Biochemist: The target is a DUF3237 domain-containing protein from Eubacteriales, and the site mixes exposed hydrophobic side chains with arginines, lysines and carboxylates. How does a 68-residue minibinder cover the greasy parts while accommodating all that charge?

Target sequence: MRRRARRRYTETVQNQSGGDSAVFPQQQTKEALSVQEVLTIWVDLADTYEVQGASGMARLLPFTGRAEGPDFTGVILPGGVDTQRRAPGGCLHLSARYMLEGTDSSGAACRIFVENNAVTDADGKFRKTQPAILTDSPVLAWLESARLEGTLTSREKGVVIRIFARPQP

Starting binder: EELSEEELWEEVRKNVPEKLKEFVKEFGEEHGFDPEMSPLEFMFEVFSNDLYDEFIEKYRELRKEYLQ

In silico complex, binder last:
Amino acid sequence: MRRRARRRYTETVQNQSGGDSAVFPQQQTKEALSVQEVLTIWVDLADTYEVQGASGMARLLPFTGRAEGPDFTGVILPGGVDTQRRAPGGCLHLSARYMLEGTDSSGAACRIFVENNAVTDADGKFRKTQPAILTDSPVLAWLESARLEGTLTSREKGVVIRIFARPQP
Amino acid sequence: EELSEEELWEEVRKNVPEKLKEFVKEFGEEHGFDPEMSPLEFMFEVFSNDLYDEFIEKYRELRKEYLQ
Repeated sequence: MRRRARRRYTETVQNQSGGDSAVFPQQQTKEALSVQEVLTIWVDLADTYEVQGASGMARLLPFTGRAEGPDFTGVILPGGVDTQRRAPGGCLHLSARYMLEGTDSSGAACRIFVENNAVTDADGKFRKTQPAILTDSPVLAWLESARLEGTLTSREKGVVIRIFARPQP
Repeated sequence: EELSEEELWEEVRKNVPEKLKEFVKEFGEEHGFDPEMSPLEFMFEVFSNDLYDEFIEKYRELRKEYLQ
């Protein structure tokens, strides 16, 4: 396995450290331009269903759970499922689709649809994910166009997904 | 100790014990991370560069050694 070559910090979330445009309102902050924690999702895995065919393997992992973030608290509605597939000789892919229902930071009831995709890393594990979000919450609507990245860690009853937003370039 | 992966990452994200701060800093420098990055950015870089297992295994070992 190739060890990732070291990368110096030249890639920039700093596009706005050059707030050199005069009289800039103080709305442009380094904190607003840095990585933000958006959602933590505690996934409780249930039974796993798997089939091996001649053209590959498929696996369904139904789940339940809950989610929290700075602007949301709620639960995973029934029907959440992780669908995994592997072609012969290929990497394992996952696509989890689920609906969150809860309350945003304005106090309004809302839903958040999540489709989270990943491929196993060089060690054969799912560690990083590519989430996409749709929501009817005005407070959370910015997530639909945000640069979202997800992480996955193990827990006793399943996994924890943390979704982060990077600043736009 | 017996902290889960989830609990270890919460510690790294929120409050690295003083005795482990040098390891975290040195790990980042070894891999070319920005020395001024936030804990959240550090977490992303570790995951993005496929360094998760290497980091967490060593961090857990040192944590056990230093915080016994």

Structural biologist: The starting design lays helices 1, 3 and 4 against the target's strands and neighbouring loops. All structures and outcomes here are computed rather than measured, so real binding may differ.

Biochemist: Each round mutates the working design, the best binder so far, and is judged against it. Estimate whether arginine in place of Tyr52 improves, impairs or maintains binding.

Structural biologist: It likely impairs it. Tyr52, in helix 4, rests against the target's Arg127, and the variant has no reliable docked position. A positive charge probably makes a poor neighbour for that arginine. Tyrosine stays.

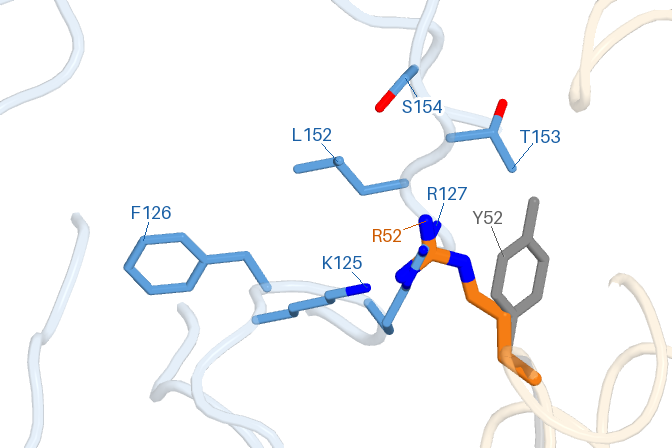
Arginine in place of Tyr52 near the target's Arg127 and Thr153, with the old side chain gray, the new one orange and target residues blue. In every panel, a dashed line is a polar contact in that particular model; the text counts only contacts that most of the models share.

Biochemist: With leucine in place of Trp9, is binding predicted to be more or less avid?

Structural biologist: Less avid, it seems. Trp9, in helix 1, lies against the target's Thr153. With leucine the model cannot place the binder confidently, perhaps because a smaller, branched side chain covers less than a flat ring. We keep tryptophan.

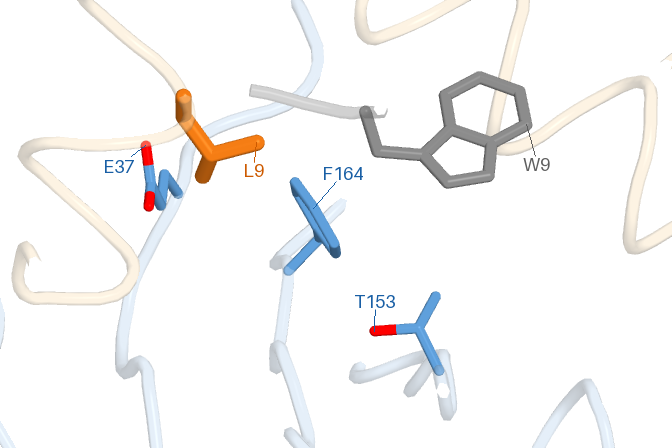
Leucine in place of Trp9, with the target's Glu37, Thr153 and Phe164.

Biochemist: Do glutamine in place of Glu29 and arginine in place of Phe47 make a weaker binder?

Structural biologist: Yes, weaker by prediction, so both are dropped. Glu29, in helix 2, has no lasting target contact, whereas Phe47, in helix 3, touches the target's Arg127 and Thr151. The docking becomes uncertain. I suspect trading a ring for another positive charge, but the mutations are not separated.

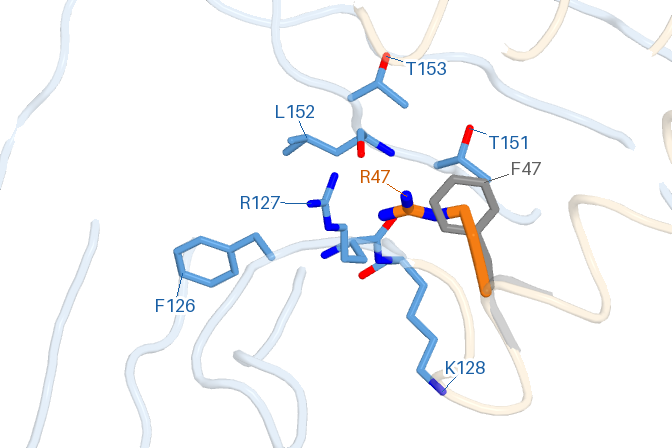
Arginine in place of Phe47, with the target's Arg127, Lys128 and Thr151.

Biochemist: Is threonine in place of Ser38 an upgrade?

Structural biologist: Yes, a large predicted upgrade, and it enters the working design. Neither residue at this loop position steadily touches the target. Elsewhere, the binder's Phe47 gains contact with the target's Thr153, while its Glu45 loses a salt bridge to Arg166. Those changes hardly explain the gain; the extra methyl might steady the approach to helix 3.

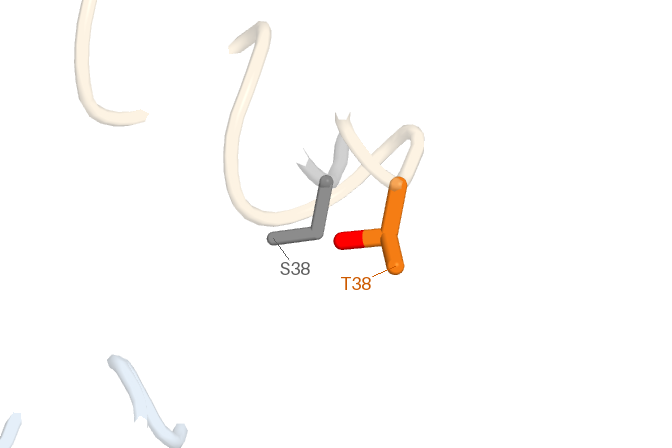
Threonine in place of Ser38, with no target residue close enough to draw.

Biochemist: Rate glutamine in place of Glu6 together with methionine in place of Phe44: helps, hurts or neutral?

Structural biologist: The pair is predicted to hurt badly and is discarded. Glu6, in helix 1, hydrogen-bonds to the target's Trp42, pairs backbones with Ser154, forms a salt bridge with Arg155 and touches Val160. Phe44, in helix 3, nestles against the target's Val35, Glu149, Phe164 and Arg166. No dependable complex emerges, and losing either the charge or the ring could be responsible.

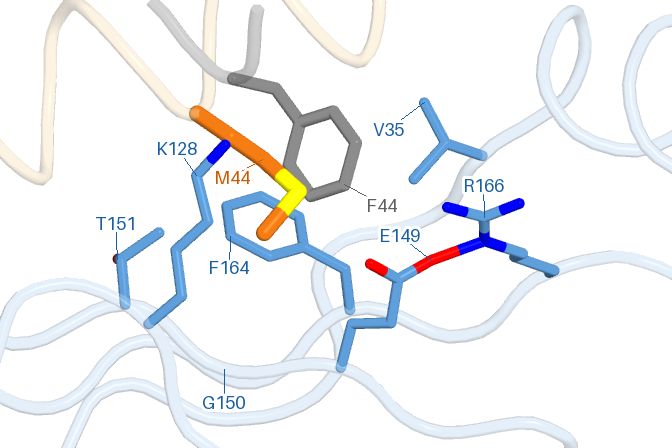
Methionine in place of Phe44, with the target's Val35, Glu149, Phe164 and Arg166.

Biochemist: What is your estimate for glutamine in place of Glu41 with histidine in place of Phe47?

Structural biologist: They likely impair binding severely, so neither stays. Glu41, in helix 3, only grazes the target's Ser34 and Val35, while Phe47 spans Arg127, Thr151 and Thr153. The variant's placement is unreliable. Histidine may be too small and polar for that surface, though the glutamine could contribute.

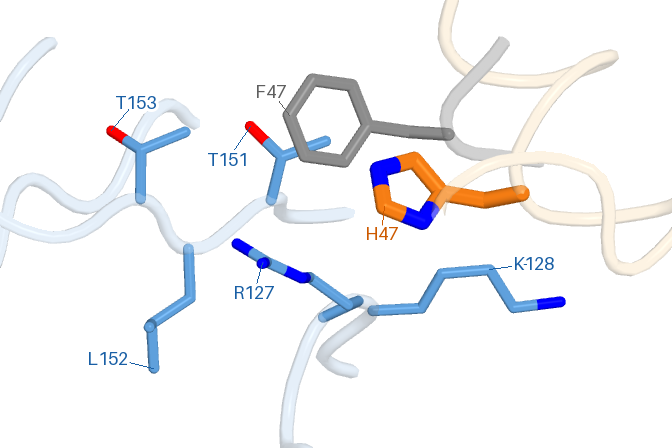
Histidine in place of Phe47, with the target's Arg127, Thr151 and Thr153.

Biochemist: More or less avid with tyrosine in place of Glu10?

Structural biologist: Far less avid, the model suggests. Glu10, in helix 1, forms a salt bridge with the target's Arg162, and with tyrosine there is no convincing pose. A ring can stack on arginine, but here it apparently cannot replace the opposite charge. Glutamate remains.

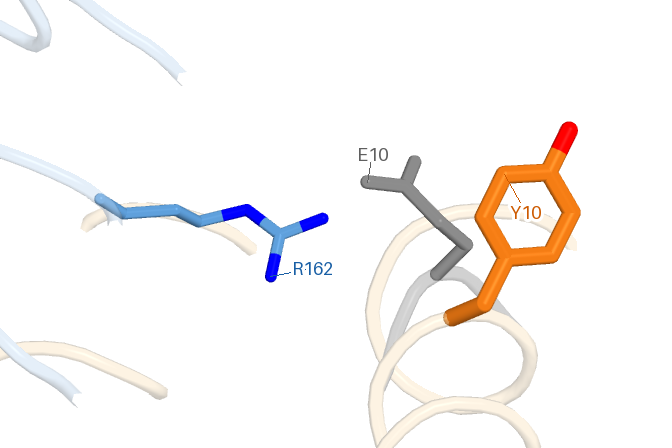
Tyrosine in place of Glu10, beside the target's Arg162.

Biochemist: Do aspartate in place of Glu6 and glycine in place of Phe44 weaken the binder?

Structural biologist: Yes, greatly in the prediction, and both are rejected. Aspartate keeps the charge but may fall short of the target's Trp42 and Arg155. Glycine removes the ring covering the target's Val35 and Phe164, and tends to loosen helices. Either could account for the uncertain docking.

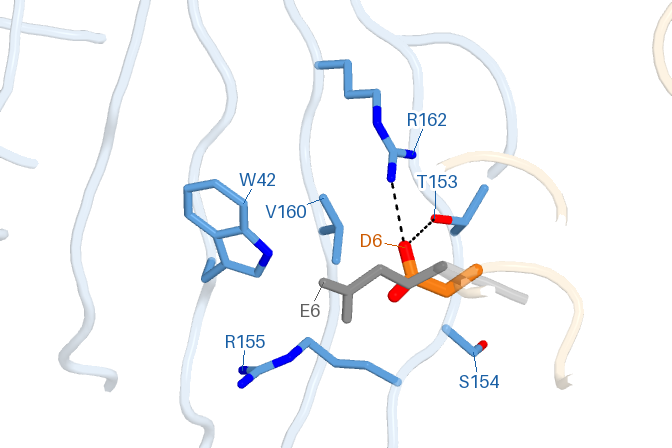
Aspartate in place of Glu6, with the target's Trp42, Ser154 and Arg155.

Biochemist: Is arginine in place of Glu6, with aspartate in place of Glu41, an upgrade?

Structural biologist: No, a steep predicted downgrade, so both glutamates stay. The model finds no trustworthy arrangement. Reversing the charge that pairs with the target's Arg155 seems more disruptive than shortening the peripheral Glu41, but this round cannot apportion the effect.

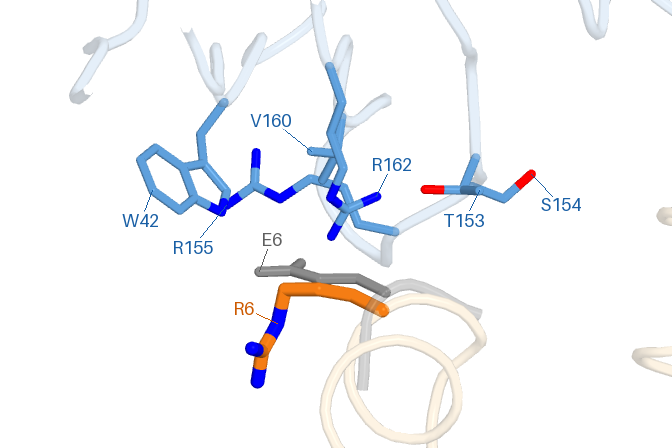
Arginine in place of Glu6, with the target's Trp42, Arg155 and Arg162.

Biochemist: How would you rate glutamine in place of Glu6 alone?

Structural biologist: It is expected to hurt badly, and we leave it out. Glutamine has glutamate's length and can hydrogen-bond, yet the docking turns uncertain, which points to the charge facing the target's Arg155. It also means the earlier loss alongside methionine at binder position 44 says little about methionine.

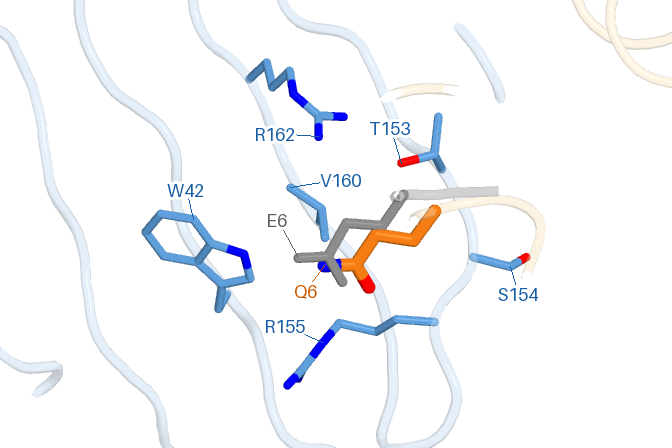
Glutamine in place of Glu6, with the target's Trp42, Ser154, Arg155 and Val160.

Biochemist: Estimate the effect of lysine in place of Glu5 plus alanine in place of Val24.

Structural biologist: They likely impair binding greatly and are set aside. Glu5, in helix 1, forms a salt bridge with the target's Arg127 and hydrogen-bonds to Ser154, including its backbone. Val24, in helix 2, makes no steady target contact. No clear pose survives; lysine could repel the arginine, or alanine could weaken the binder's own packing.

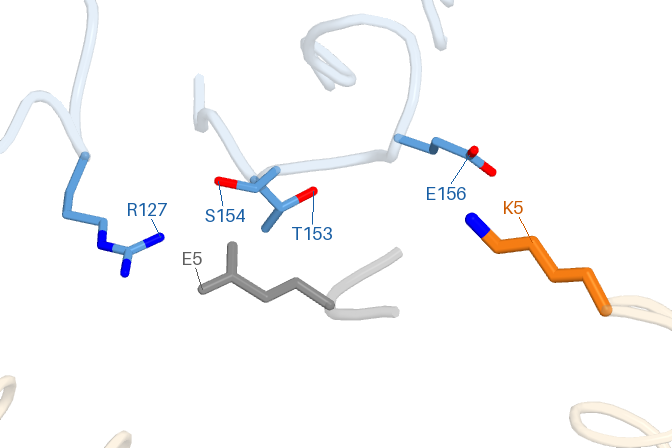
Lysine in place of Glu5, with the target's Arg127 and Ser154.

Biochemist: After glutamine in place of Glu10 and histidine in place of Phe44, is binding more or less avid?

Structural biologist: Much less avid, by prediction, so neither is kept. One mutation removes the charge paired with the target's Arg162; the other brings a more polar ring to its Val35 and Phe164. The binder cannot be placed reliably, and both are plausible causes.

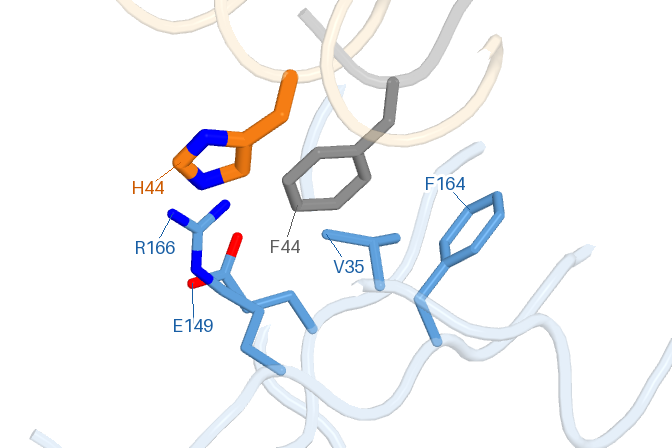
Histidine in place of Phe44, with the target's Val35, Glu149, Phe164 and Arg166.

Biochemist: Do leucine in place of Glu5 and arginine in place of Phe44 give a weaker binder?

Structural biologist: Yes, far weaker as modelled, with doubtful docking. Leucine cannot reproduce Glu5's polar bonds to the target's Arg127 and Ser154. The new arginine might pair with the target's Glu149, but would also face Arg166 and a hydrophobic patch. Their shares are unknown, and both go.

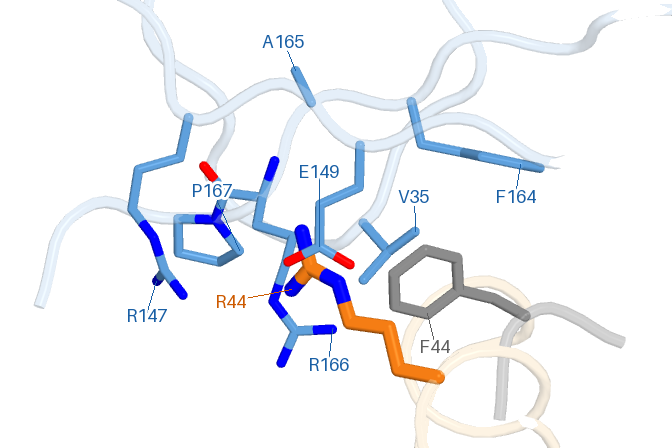
Arginine in place of Phe44, with the target's Val35, Glu149, Phe164 and Arg166.

Biochemist: Is aspartate in place of Glu10 an upgrade?

Structural biologist: No, a large predicted downgrade, so glutamate stays. The charge is unchanged, yet no credible pose remains. Taken with the tyrosine result, this suggests that pairing with the target's Arg162 needs both charge and reach, although aspartate is also a poorer helix former.

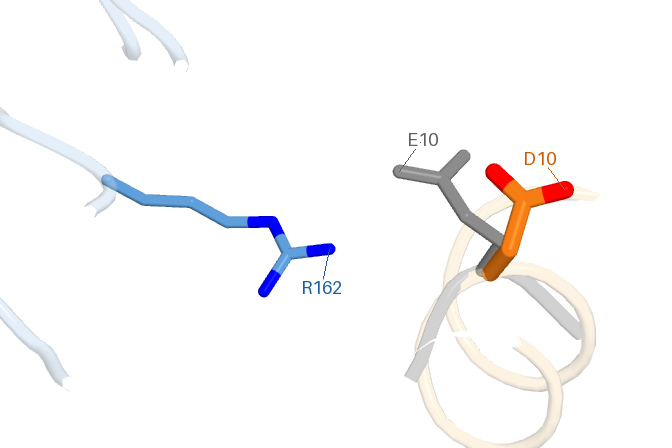
Aspartate in place of Glu10, beside the target's Arg162.

Biochemist: Rate tyrosine in place of Trp9 together with phenylalanine in place of Tyr52.

Structural biologist: They are predicted to help greatly, and both join the working design. The binder shifts on the target. Trp9 by now touches the target's Arg162, whereas Tyr9 contacts both that and Thr153. Phe52 keeps Tyr52's contacts with the target's Arg127 and Thr153. Slightly smaller rings may seat better while preserving flat faces against the arginines, but neither mutation earns the credit alone.

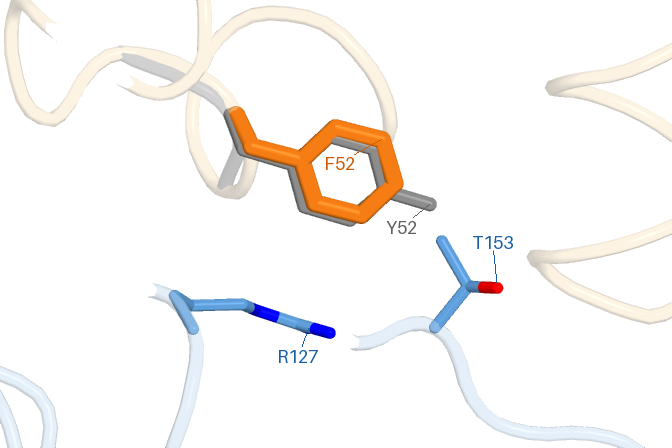
Phenylalanine in place of Tyr52, with the target's Arg127 and Thr153.

Biochemist: Your estimate for leucine in place of Phe47 with tyrosine in place of Phe52?

Structural biologist: They likely impair binding severely, so both phenylalanines remain. Both rings lie against the target's Arg127 and Thr153, with Phe47 also reaching Thr151, and the variant has no secure placement. Earlier designs dock with Tyr52, so I suspect the leucine, though the hydroxyl may suit the shifted pose poorly.

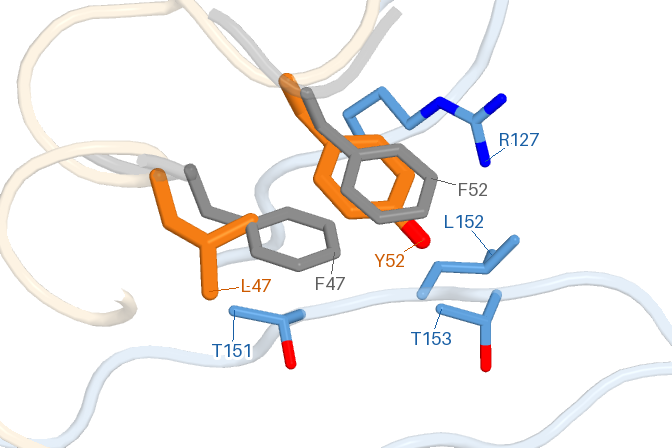
Leucine in place of Phe47 and tyrosine in place of Phe52, with the target's Arg127, Thr151 and Thr153.

Biochemist: More or less avid after threonine in place of Ser4 and asparagine in place of Lys14?

Structural biologist: More avid, the model suggests, and both are carried forward. Ser4, just before helix 1, only brushes the target's Ser154 and Arg155, while Thr4 rests against Arg155. The pose shifts, and the binder's Glu5 gains packing against Ser154. Neither residue at position 14, in helix 1, steadily touches the target. The added methyl may help, as may shedding a positive charge.

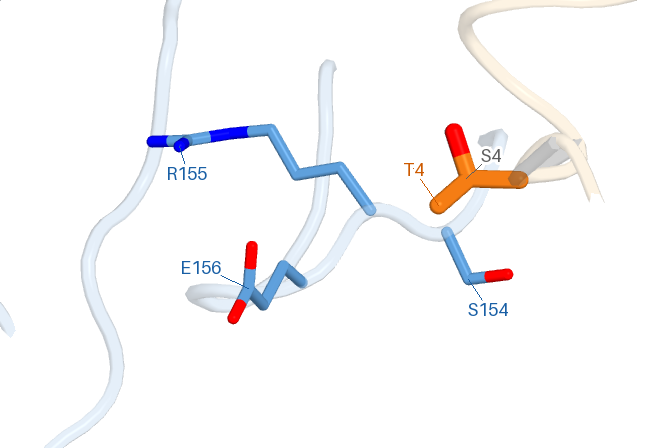
Threonine in place of Ser4, with the target's Ser154, Arg155 and Glu156.

Biochemist: Do leucine in place of Glu5 and phenylalanine in place of Thr38 weaken the binder?

Structural biologist: Yes, markedly in the prediction, and neither is adopted. Leucine again forfeits the polar bonds to the target's Arg127 and Ser154. Thr38 has no steady target contact, but a bulky ring might disturb its loop. Either could leave the docking as uncertain as it is.

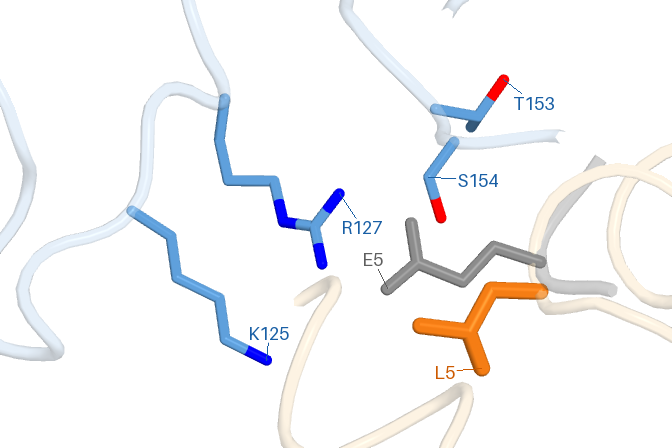
Leucine in place of Glu5, with the target's Arg127 and Ser154.

Biochemist: Is asparagine in place of Leu40, with glycine in place of Phe44, an upgrade?

Structural biologist: No, a predicted downgrade, so the working design stands. Leu40, in helix 3, leans on the target's Phe164, and Phe44 covers Val35, Glu149, Phe164 and Arg166. The binder shifts, and neither replacement holds a target contact. Uncovering that hydrophobic patch is the likely cost.

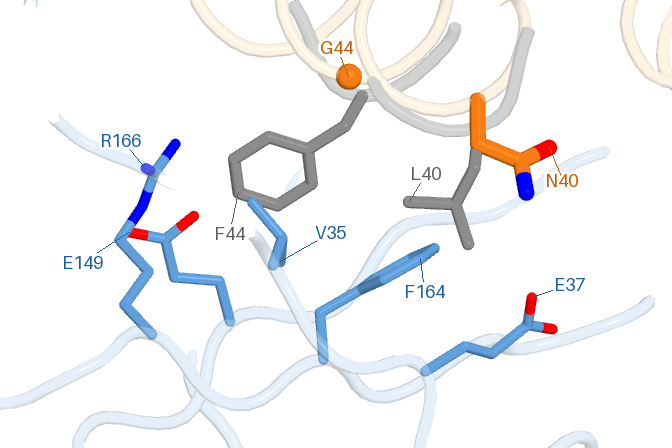
Asparagine in place of Leu40 and glycine in place of Phe44, with the target's Val35, Phe164 and Arg166.

Biochemist: Which design comes out best overall?

Structural biologist: The one carrying Thr4, Tyr9, Asn14, Thr38 and Phe52. It is predicted to bind far better than the start, with a confidently modelled interface.

Final binder: EELTEEELYEEVRNNVPEKLKEFVKEFGEEHGFDPEMTPLEFMFEVFSNDLFDEFIEKYRELRKEYLQ

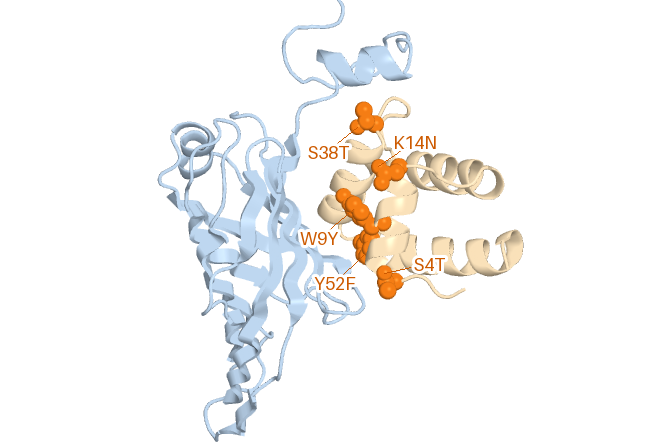
The final complex, with the target pale blue, the binder pale orange and side chains that differ from the start as orange spheres.

Biochemist: So what does this target want from a binder?

Structural biologist: The predictions favor glutamates at binder positions 5, 6 and 10. In the final model, Glu5 pairs with the target's Arg127, and the other two with Arg162. The evidence is clearest at 6, where removing the charge is costly, and at 10, where even shortening the side chain is.

They also favor aromatic rings: Tyr9 against the target's Thr153 and Arg162, Phe47 and Phe52 against its Arg127, and Phe44, beside Leu40, over its Phe164. Threonine suits loop position 38 for unclear reasons and, less certainly, position 4. The binder's Asp50 and Asp53 add salt bridges to the target's Lys128, Lys125 and Arg127, but go untested.

They argue against new positive charges near the target's arginines, weakening those glutamates, and swapping the rings for nonaromatic or histidine side chains, although much of that evidence comes from paired mutations.